Interviewer: The target is a DUF5071 domain-containing protein from Clostridia: MTSLRDLIPKHKFDNSTIDQLCKLIDNEIEPIIFDLLKWLQDYNWPIAKDILPVVVLHQSIAMPHILTILQGNDIMWKYWVIKLMIPYLIYPNKQLVKSELERLSSLEIINEDIREIVNLSKDSLHFTIPDKHN

The starting antibody Fv is: VH: QVQLQQPGAELVKPGASVKLSCKASGYNITSNDLNWVKQRPGQGLEWIGNIHPGIDIINYNERFKSKATLTVDTSSSTAYMQLSSLTSDDSAVYYCARESGFPTPKYYWGQGTLVTVSA VL: EIVMTQAAPSVPVTPGESVSISCRSSKSLLYSDGYNYLYWFLQRPGQSPQLLIYRGSNRASGVPDRFSGSGSGTAFTLRISRVEAEDVGVYYCLQDLEVPYTFGAGTKLELK

Folding the sequences together gives this model.
């Protein structure tokens, strides 16, 4: 009997459970969605490329965790969540991150990592603007 | 800035154990794996294992599975490797290292701890 | 376990020359994402290793463009054009596609 937690990838090349993860609905995947988001801490990990569509598909239950990541202290995790997920959020969820992107875009640049986050956050604010032509 | 700080040297007796530290700064130690590497004097590099504390994964090279124990104390941002039942074959420099991609892959190494096992 | 072979234990070189260092793996390092999980490190005397090339052919940040990596699958080459005195040290290849991760035995670059 496979527990839900057995579906969490075990290493950076472990795509053995992706097909099973893709079959889950929001209620089934919710207890592990944060653990799946941890595999986006470094998009240079091969497994992150397989995990990204799964967490984007379940963005409604991922949003509280995305906000926690953006408010937290892991600069690399913030970078990848902003770069990879924001463009693919539905509009209501893009609005949920708007104030956090504004805060991050206004940080005092004291090192190279902060500069990367500031620039990415500024660039990403355009996703929070409604499409006026549609 | 990512840094991995290791003590420079440890002098230990045969049969004893030693616990080597690797203090991480400039990143969240739970966000990536941390590797341990052995280098005997005048010899090449040998991977011992790695630990990813955020997802509770530890991998060992089978050759070191009875020798090394990897742990992390997240509150102090410090990884540890305990070497047990020391012999002269364990005399080496031990490095901690991590691969981290931001925006492209980088590799950070501690300065290494020289372990000398001497009667 | 993937065996990594660096056939030349040392390579003597005159400053200004170009050199190549070879590394072979017992199994293909090419993953389905199109990358080869092969890395090149330089260890200068008395120092920790430093990354030169990641994923077969990509130069790491801050590494001079006289260093280049090439090859795919099971055969890889590190090329150093116009060798400088600071390039002296031991060059290691590493695979991290499979546990246990494995290094080549190293190739020492020596000035003549």
């Amino acid at each position: 009997m496979t527990s839900l937690r057995d579906l969490i990838p075990k290493h950076k090349f472990d795509n053995s459970t992706i097909d099973q993860l893709c079959k889950l609905i929001d209620n089934e995947i919710e207890p592990i969605i944060f653990d799946l988001l941890k595999w986006l801490q470094d998009y240079n990990w091969p497994i992150a490329k397989d995990i990204l569509p799964v967490v984007v598909l379940h963005q409604s239950i991922a949003m509280p965790h995305i906000l926690t990541i953006l408010q937290g202290n892991d600069i690399m995790w913030k970078y990848w969540v902003i770069k990879l997920m924001i463009p693919y959020l539905i509009y209501p969820n893009k609005q949920l991150v708007k104030s956090e992107l504004e805060r991050l875009s206004s940080l005092e640049i004291i090192n190279e990592d902060i500069r990367e986050i500031v620039n990415l956050s500024k660039d990403s604010l355009h996703f929070t603007i409604p499409d006026k032509h549609n | 800035q990512v840094q991995l700080q290791q003590p420079g040297a440890e002098l230990v007796k045969p049969g004893a154990s030693v616990k080597l530290s690797c203090k991480a700064s400039g990143y969240n130690i739970t966000s990536n794996d941390l590797n341990w590497v052995k280098q005997r004097p005048g010899q090449g590099l040998e991977w011992i294992g790695n630990i990813h504390p955020g997802i509770d994964i530890i991998n060992y090279n089978e050759r070191f599975k009875s020798k090394a124990t990897l742990t992390v104390d997240t509150s102090s941002s410090t990884a540890y490797m305990q070497l047990s039942s020391l012999t002269s074959d364990d005399s080496a420099v031990y490095y901690c290292a991590r691969e981290s991609g931001f925006p492209t892959p980088k590799y950070y190494w501690g300065q290494g701890t020289l372990v000398t096992v001497s009667a | 376990e993937i065996v990594m072979t660096q056939a030349a234990p040392s390579v003597p070189v005159t400053p200004g020359e170009s050199v190549s260092i070879s590394c072979r793996s017992s199994k293909s390092l090419l993953y389905s994402d199109g990358y080869n999980y092969l890395y090149w490190f330089l260890q200068r005397p008395g120092q920790s290793p430093q990354l030169l090339i990641y994923r077969g052919s990509n130069r790491a940040s801050g590494v001079p463009d006289r260093f280049s990596g090439s090859g795919s699958g099971t055969a890889f080459t590190l090329r150093i054009s116009r060798v400088e005195a600071e390039d002296v040290g031991v060059y290691y290849c590493l695979q991290d596609l499979e546990v246990p991760y494995t290094f080549g035995a190293g190739t020492k670059l020596e000035l003549k």

All structures and binding outcomes here are computed predictions, not laboratory measurements.

With each chain numbered sequentially, the first step is VL L97R, in CDR-L3. What happens?

Designer: Predicted affinity increases, so the swap is kept. Both leucine and arginine lie against target F13. Arginine's long carbon stem may preserve that packing while its charged tip suits the surrounding water, but the contacts alone don't explain the gain.

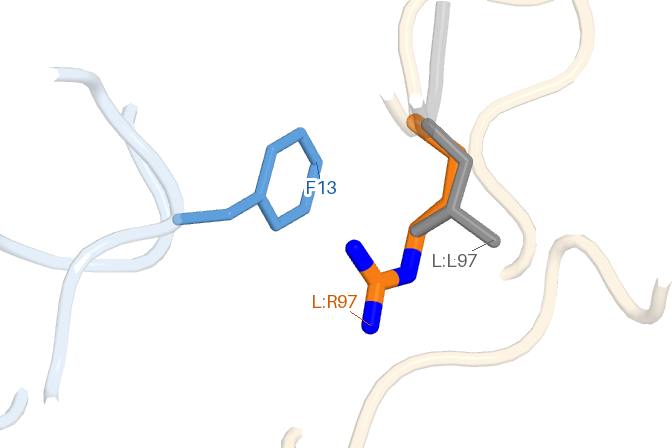
VL L97R beside target F13, with the old side chain gray, the new one orange and the target blue. Only one of the repeated predictions is pictured each time, with dashes for its possible hydrogen bonds; a bond that most other predictions lack is treated as absent in the text.

Interviewer: What about VL D33L, in CDR-L1?

Designer: That brings a large decrease in predicted affinity, and aspartate stays. It only grazes target P46, whereas leucine rests against target K49. Elsewhere, VL R55 loses its hold on target N44, although the VH G101 backbone gains hydrogen bonds to target D42 and W80. An acid probably suits the neighborhood of a positive lysine better than a greasy side chain does.

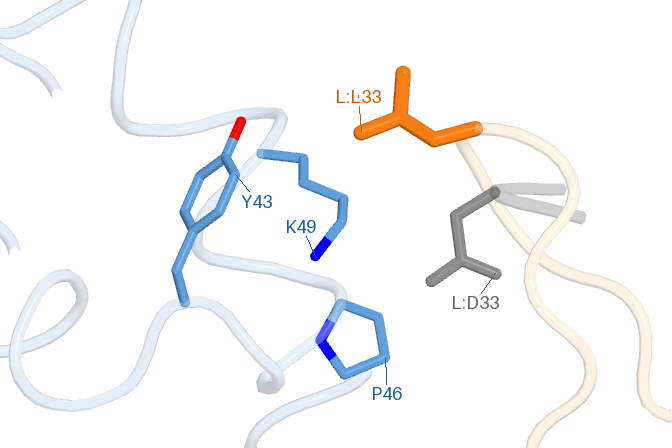
VL D33L with target Y43, P46 and K49.

Interviewer: How does VH P103Y/P105L, in CDR-H3, fare?

Designer: Predicted affinity decreases, so both prolines remain. VH P103 sits against target E116, while tyrosine only brushes target Y79, W80 and E116. Leucine at VH 105 meets target N44 as proline does, and VH F102 loses contact with target W80. Prolines restrict the backbone and may hold this loop in a useful shape, but neither swap can be blamed separately.

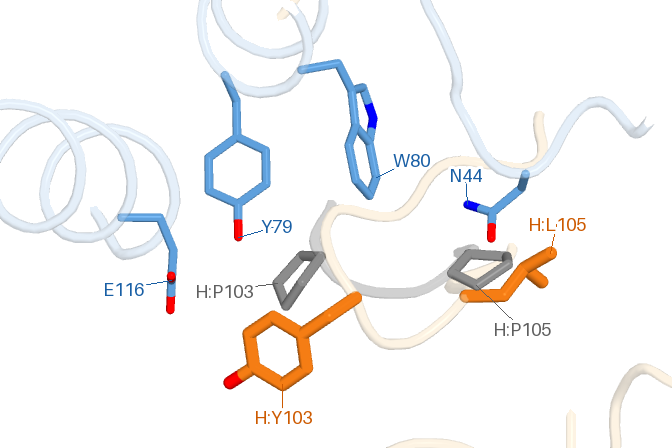
VH P103Y/P105L with target N44, Y79, W80 and E116.

Interviewer: And VL D96L, in CDR-L3?

Designer: Predicted affinity is about the same, and the swap is not adopted. Aspartate forms a salt bridge with target K12; leucine gives that up and hardly reaches target F13. However, VH D33 now pairs with the same lysine, which may compensate for the loss.

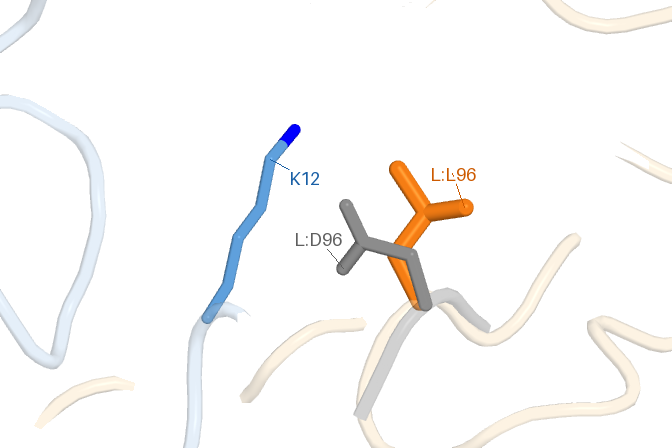
VL D96L with target K12.

Interviewer: What does VL D33W do in CDR-L1?

Designer: It sharply decreases predicted affinity and is dropped. Light contact with target P46 gives way to packing against target K49. VL Y35 also reaches that lysine, and VL Y31 gains a hydrogen bond to the backbone of target F13, so more contacts need not mean a better design. With two different hydrophobic replacements faring badly, aspartate's charge or small size seems to matter.

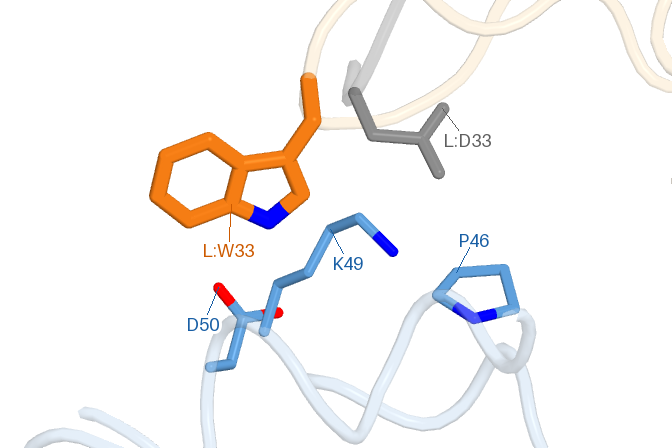
VL D33W with target P46, K49 and D50.

Interviewer: This step is VL Y31V/R55N, in CDR-L1 and CDR-L2. What is the result?

Designer: A decrease in predicted affinity, so neither swap is kept. Valine still touches target F13 and P46 but cannot make tyrosine's hydrogen bond to target N15. VL R55 packs against target N44 and hydrogen bonds to its side chain and backbone, while the shorter asparagine finds no stable partner.

Removing the arginine also takes a positive charge away from target K49, which gains a salt bridge with VL D33 and contact with VL Y35. The lost interactions apparently outweigh that, though each swap's share is unknown.

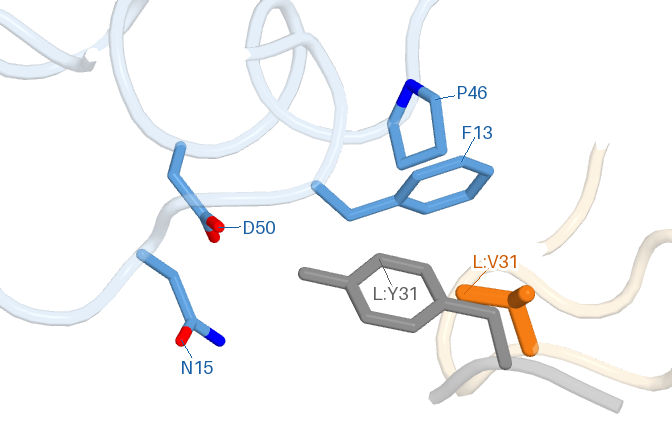
VL Y31V with target F13, N15, P46 and D50.

Interviewer: And VL Y31W on its own?

Designer: Predicted affinity increases, and this swap joins VL L97R in the best design so far. Tyrosine lies against target F13 and P46 and hydrogen bonds to target N15; tryptophan packs against F13 and N15. That hydrogen bond therefore looks dispensable. A broad aromatic face may cover this patch better, which would also fit the result with the small valine.

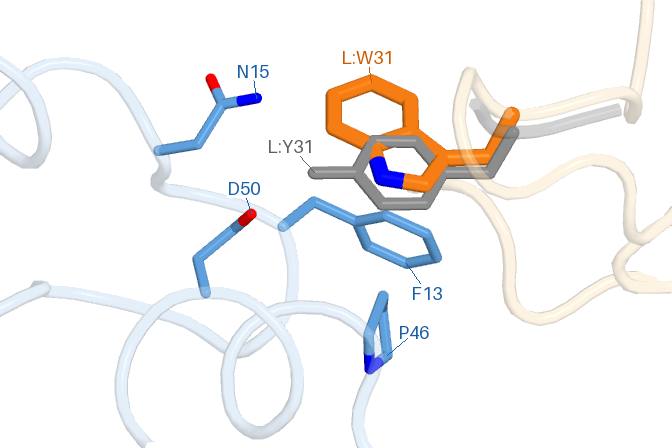
VL Y31W with target F13, N15, P46 and D50.

Interviewer: What comes of VH G101H/VL W31Y, in CDR-H3 and CDR-L1?

Designer: The pair decreases predicted affinity and is set aside. Glycine's backbone hydrogen bonds to target N44. Histidine makes backbone hydrogen bonds to target D42 and W80, bonds to the N44 backbone, and presses against N44 and W80. Meanwhile VH F102 loses target W80, and VH P105 loses target N44. Tyrosine at VL 31 resumes its earlier contacts, but since that undoes a favorable swap, histidine's own effect is unclear.

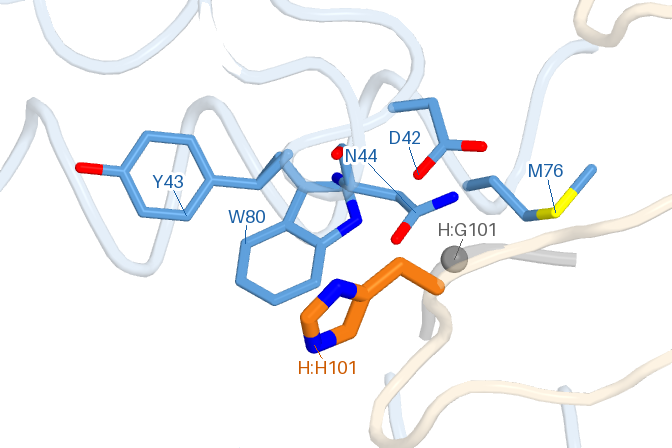
VH G101H with target D42, Y43, N44, M76 and W80.

Interviewer: How about VH T30I/VL Y101L, in CDR-H1 and CDR-L3?

Designer: Predicted affinity holds roughly steady, and the best design so far stands. Either residue at VH 30 merely skims target Q41, and leucine at VL 101 loses tyrosine's faint contact with target K12. New hydrogen bonds to target N73 and Q41 elsewhere may offset VH N32 letting go of target D42 and M76. Both swapped positions look peripheral.

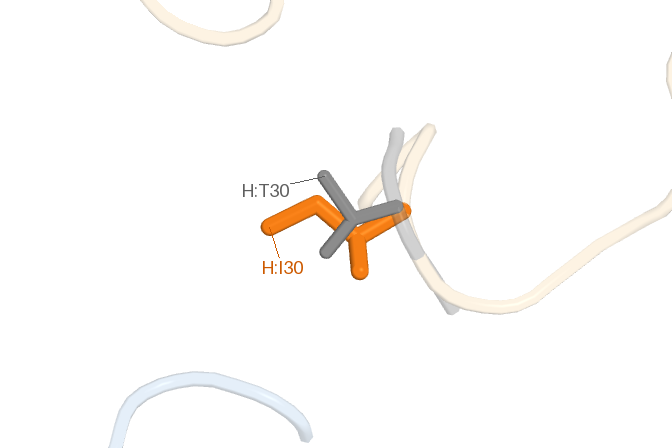
VH T30I, with no target residue near enough to be drawn.

Interviewer: What does VH N28D, in CDR-H1, give?

Designer: Essentially unchanged predicted affinity, so asparagine stays. It lightly touches target N73 and D74. Aspartate sits closer against D74, and VH S31 gains a hydrogen bond to that target residue. Bringing two acids together could cancel the benefit, or this edge may simply contribute little.

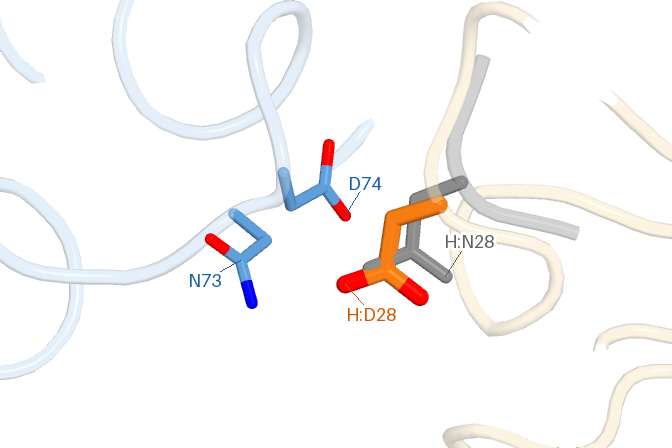
VH N28D with target N73 and D74.

Interviewer: And VH G101Q, in CDR-H3?

Designer: Here predicted affinity decreases, and glycine is retained. Glutamine trades glycine's backbone hydrogen bond to target N44 for bonds to target D42 and W80, and lies against N44 and W80. As with histidine, VH E99 gains a hydrogen bond to target N44, while VH F102 and P105 lose their packing on target W80 and N44, respectively. This time the swap stands alone, suggesting that a long side chain here crowds its loop neighbors.

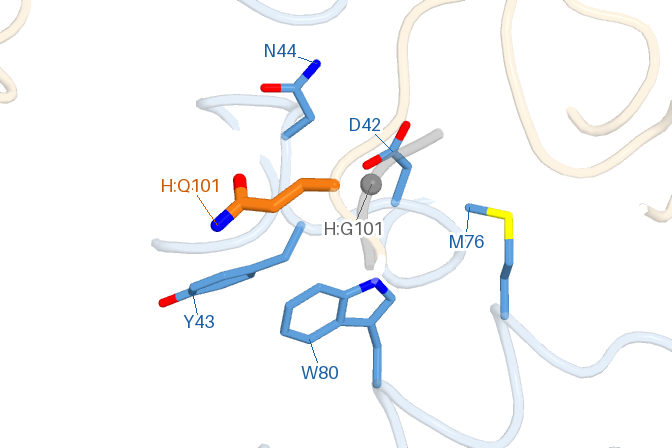
VH G101Q with target D42, Y43, N44, M76 and W80.

Interviewer: In the same loop, what happens with VH P105R?

Designer: Predicted affinity barely moves, and the swap is not carried forward. Arginine keeps proline's contact with target N44 and adds a hydrogen bond to it. VH P103 takes over from VH F102 against target W80, perhaps an even exchange. Proline is evidently not essential at VH 105.

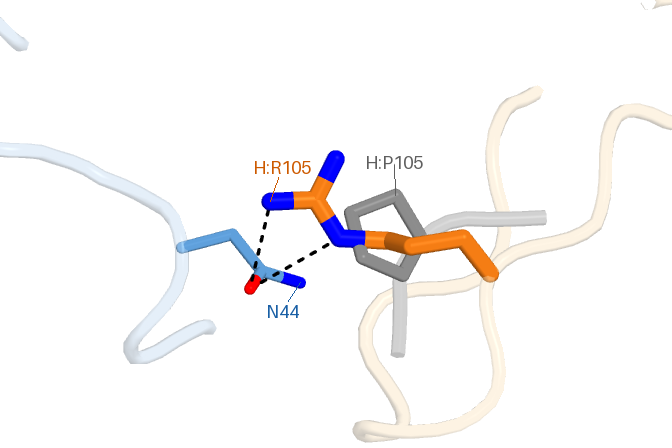
VH P105R with target N44.

Interviewer: What about VH N28S, in CDR-H1?

Designer: It leaves predicted affinity about level, so asparagine again remains. Serine settles against target D74 in place of the glancing contacts with target N73 and D74, and the VH T30 backbone gains a hydrogen bond to target Q41. Three small polar residues perform alike here, which suggests a tolerant position.

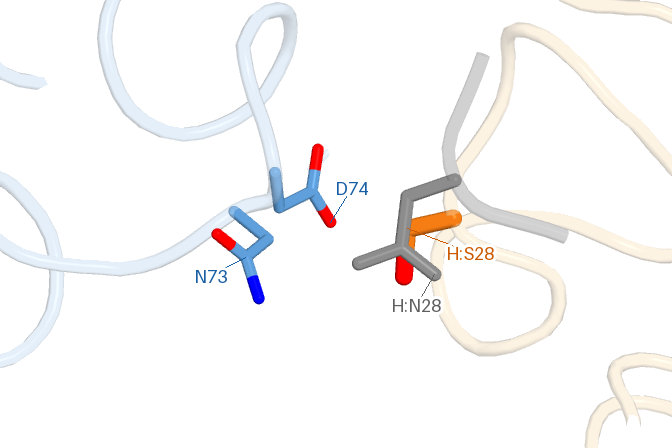
VH N28S with target N73 and D74.

Interviewer: How does VH G101S/F102L, in CDR-H3, turn out?

Designer: Predicted affinity increases, and both swaps are kept. Serine nestles against target D42 and M76, with a backbone hydrogen bond to target W80. Phenylalanine at VH 102 spans target I75, M76, Y79, W80, D113 and E116; leucine instead meets target M76 and E112, and its backbone takes over glycine's bond to target N44.

Nearby, VH P103 packs against target W80 and VH K106 forms a salt bridge with target E112, while VH N32 and P105 lose contacts. The loop seems to reseat itself, perhaps because serine is small enough to fit and leucine frees some room. The credit belongs to the pair, since neither swap appears alone.

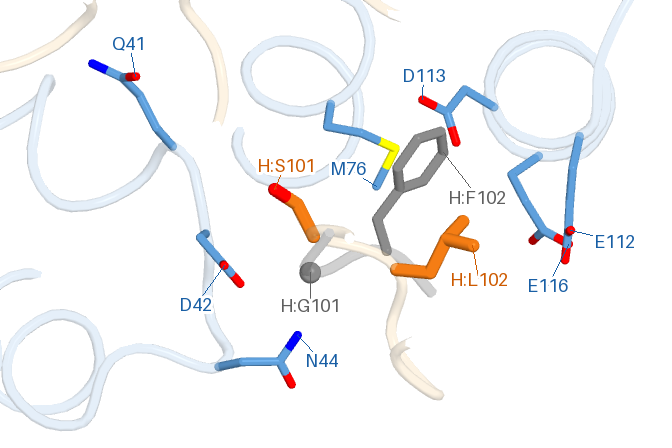
VH G101S/F102L with target Q41, D42, N44, M76, E112, D113 and E116.

Interviewer: Which design is best overall?

Designer: The one combining VH G101S/F102L with VL Y31W/L97R. It shows a large increase in predicted affinity over the start, and its interface is modelled with confidence. Its sequence is: VH: QVQLQQPGAELVKPGASVKLSCKASGYNITSNDLNWVKQRPGQGLEWIGNIHPGIDIINYNERFKSKATLTVDTSSSTAYMQLSSLTSDDSAVYYCARESSLPTPKYYWGQGTLVTVSA VL: EIVMTQAAPSVPVTPGESVSISCRSSKSLLWSDGYNYLYWFLQRPGQSPQLLIYRGSNRASGVPDRFSGSGSGTAFTLRISRVEAEDVGVYYCLQDREVPYTFGAGTKLELK

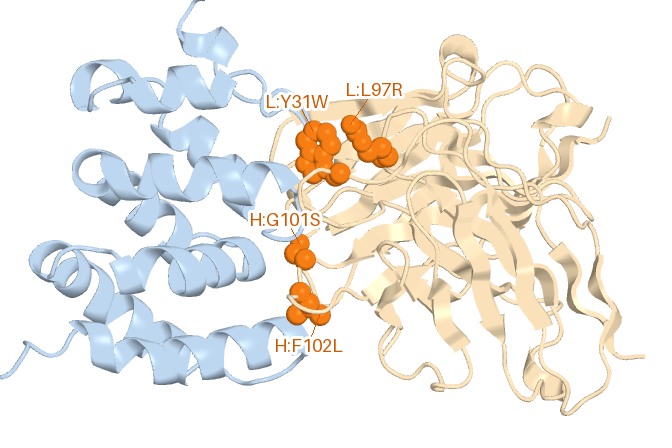
The whole final complex, with the target pale blue, the binder pale orange and the side chains that differ from the start as orange spheres.

Interviewer: What does this target want from a binder?

Designer: The predictions favor aromatic cover over target F13 and P46, from tryptophan at VL 31 and tyrosine at VL 37, with arginine at VL 97 alongside F13. In CDR-H3 they favor a small serine at VH 101 paired with leucine at VH 102, packing around target M76 and offering backbone hydrogen bonds to target W80 and N44. VH P103 covers target Y79 and W80, and the hydrophobic VH I55 and I57, never varied, cover target W39.

Polar partners complete the modelled interface: VL R55 for target N44, VH K106 for target E112, and an acid such as VL D96 for target K12. VH 28 and 30 appear forgiving.

Above all, the predictions disfavor replacing VL D33 with a bulky hydrophobic residue. They also argue against long side chains at VH 101, replacing both CDR-H3 prolines with larger residues, and shortening VL 31 and 55 together.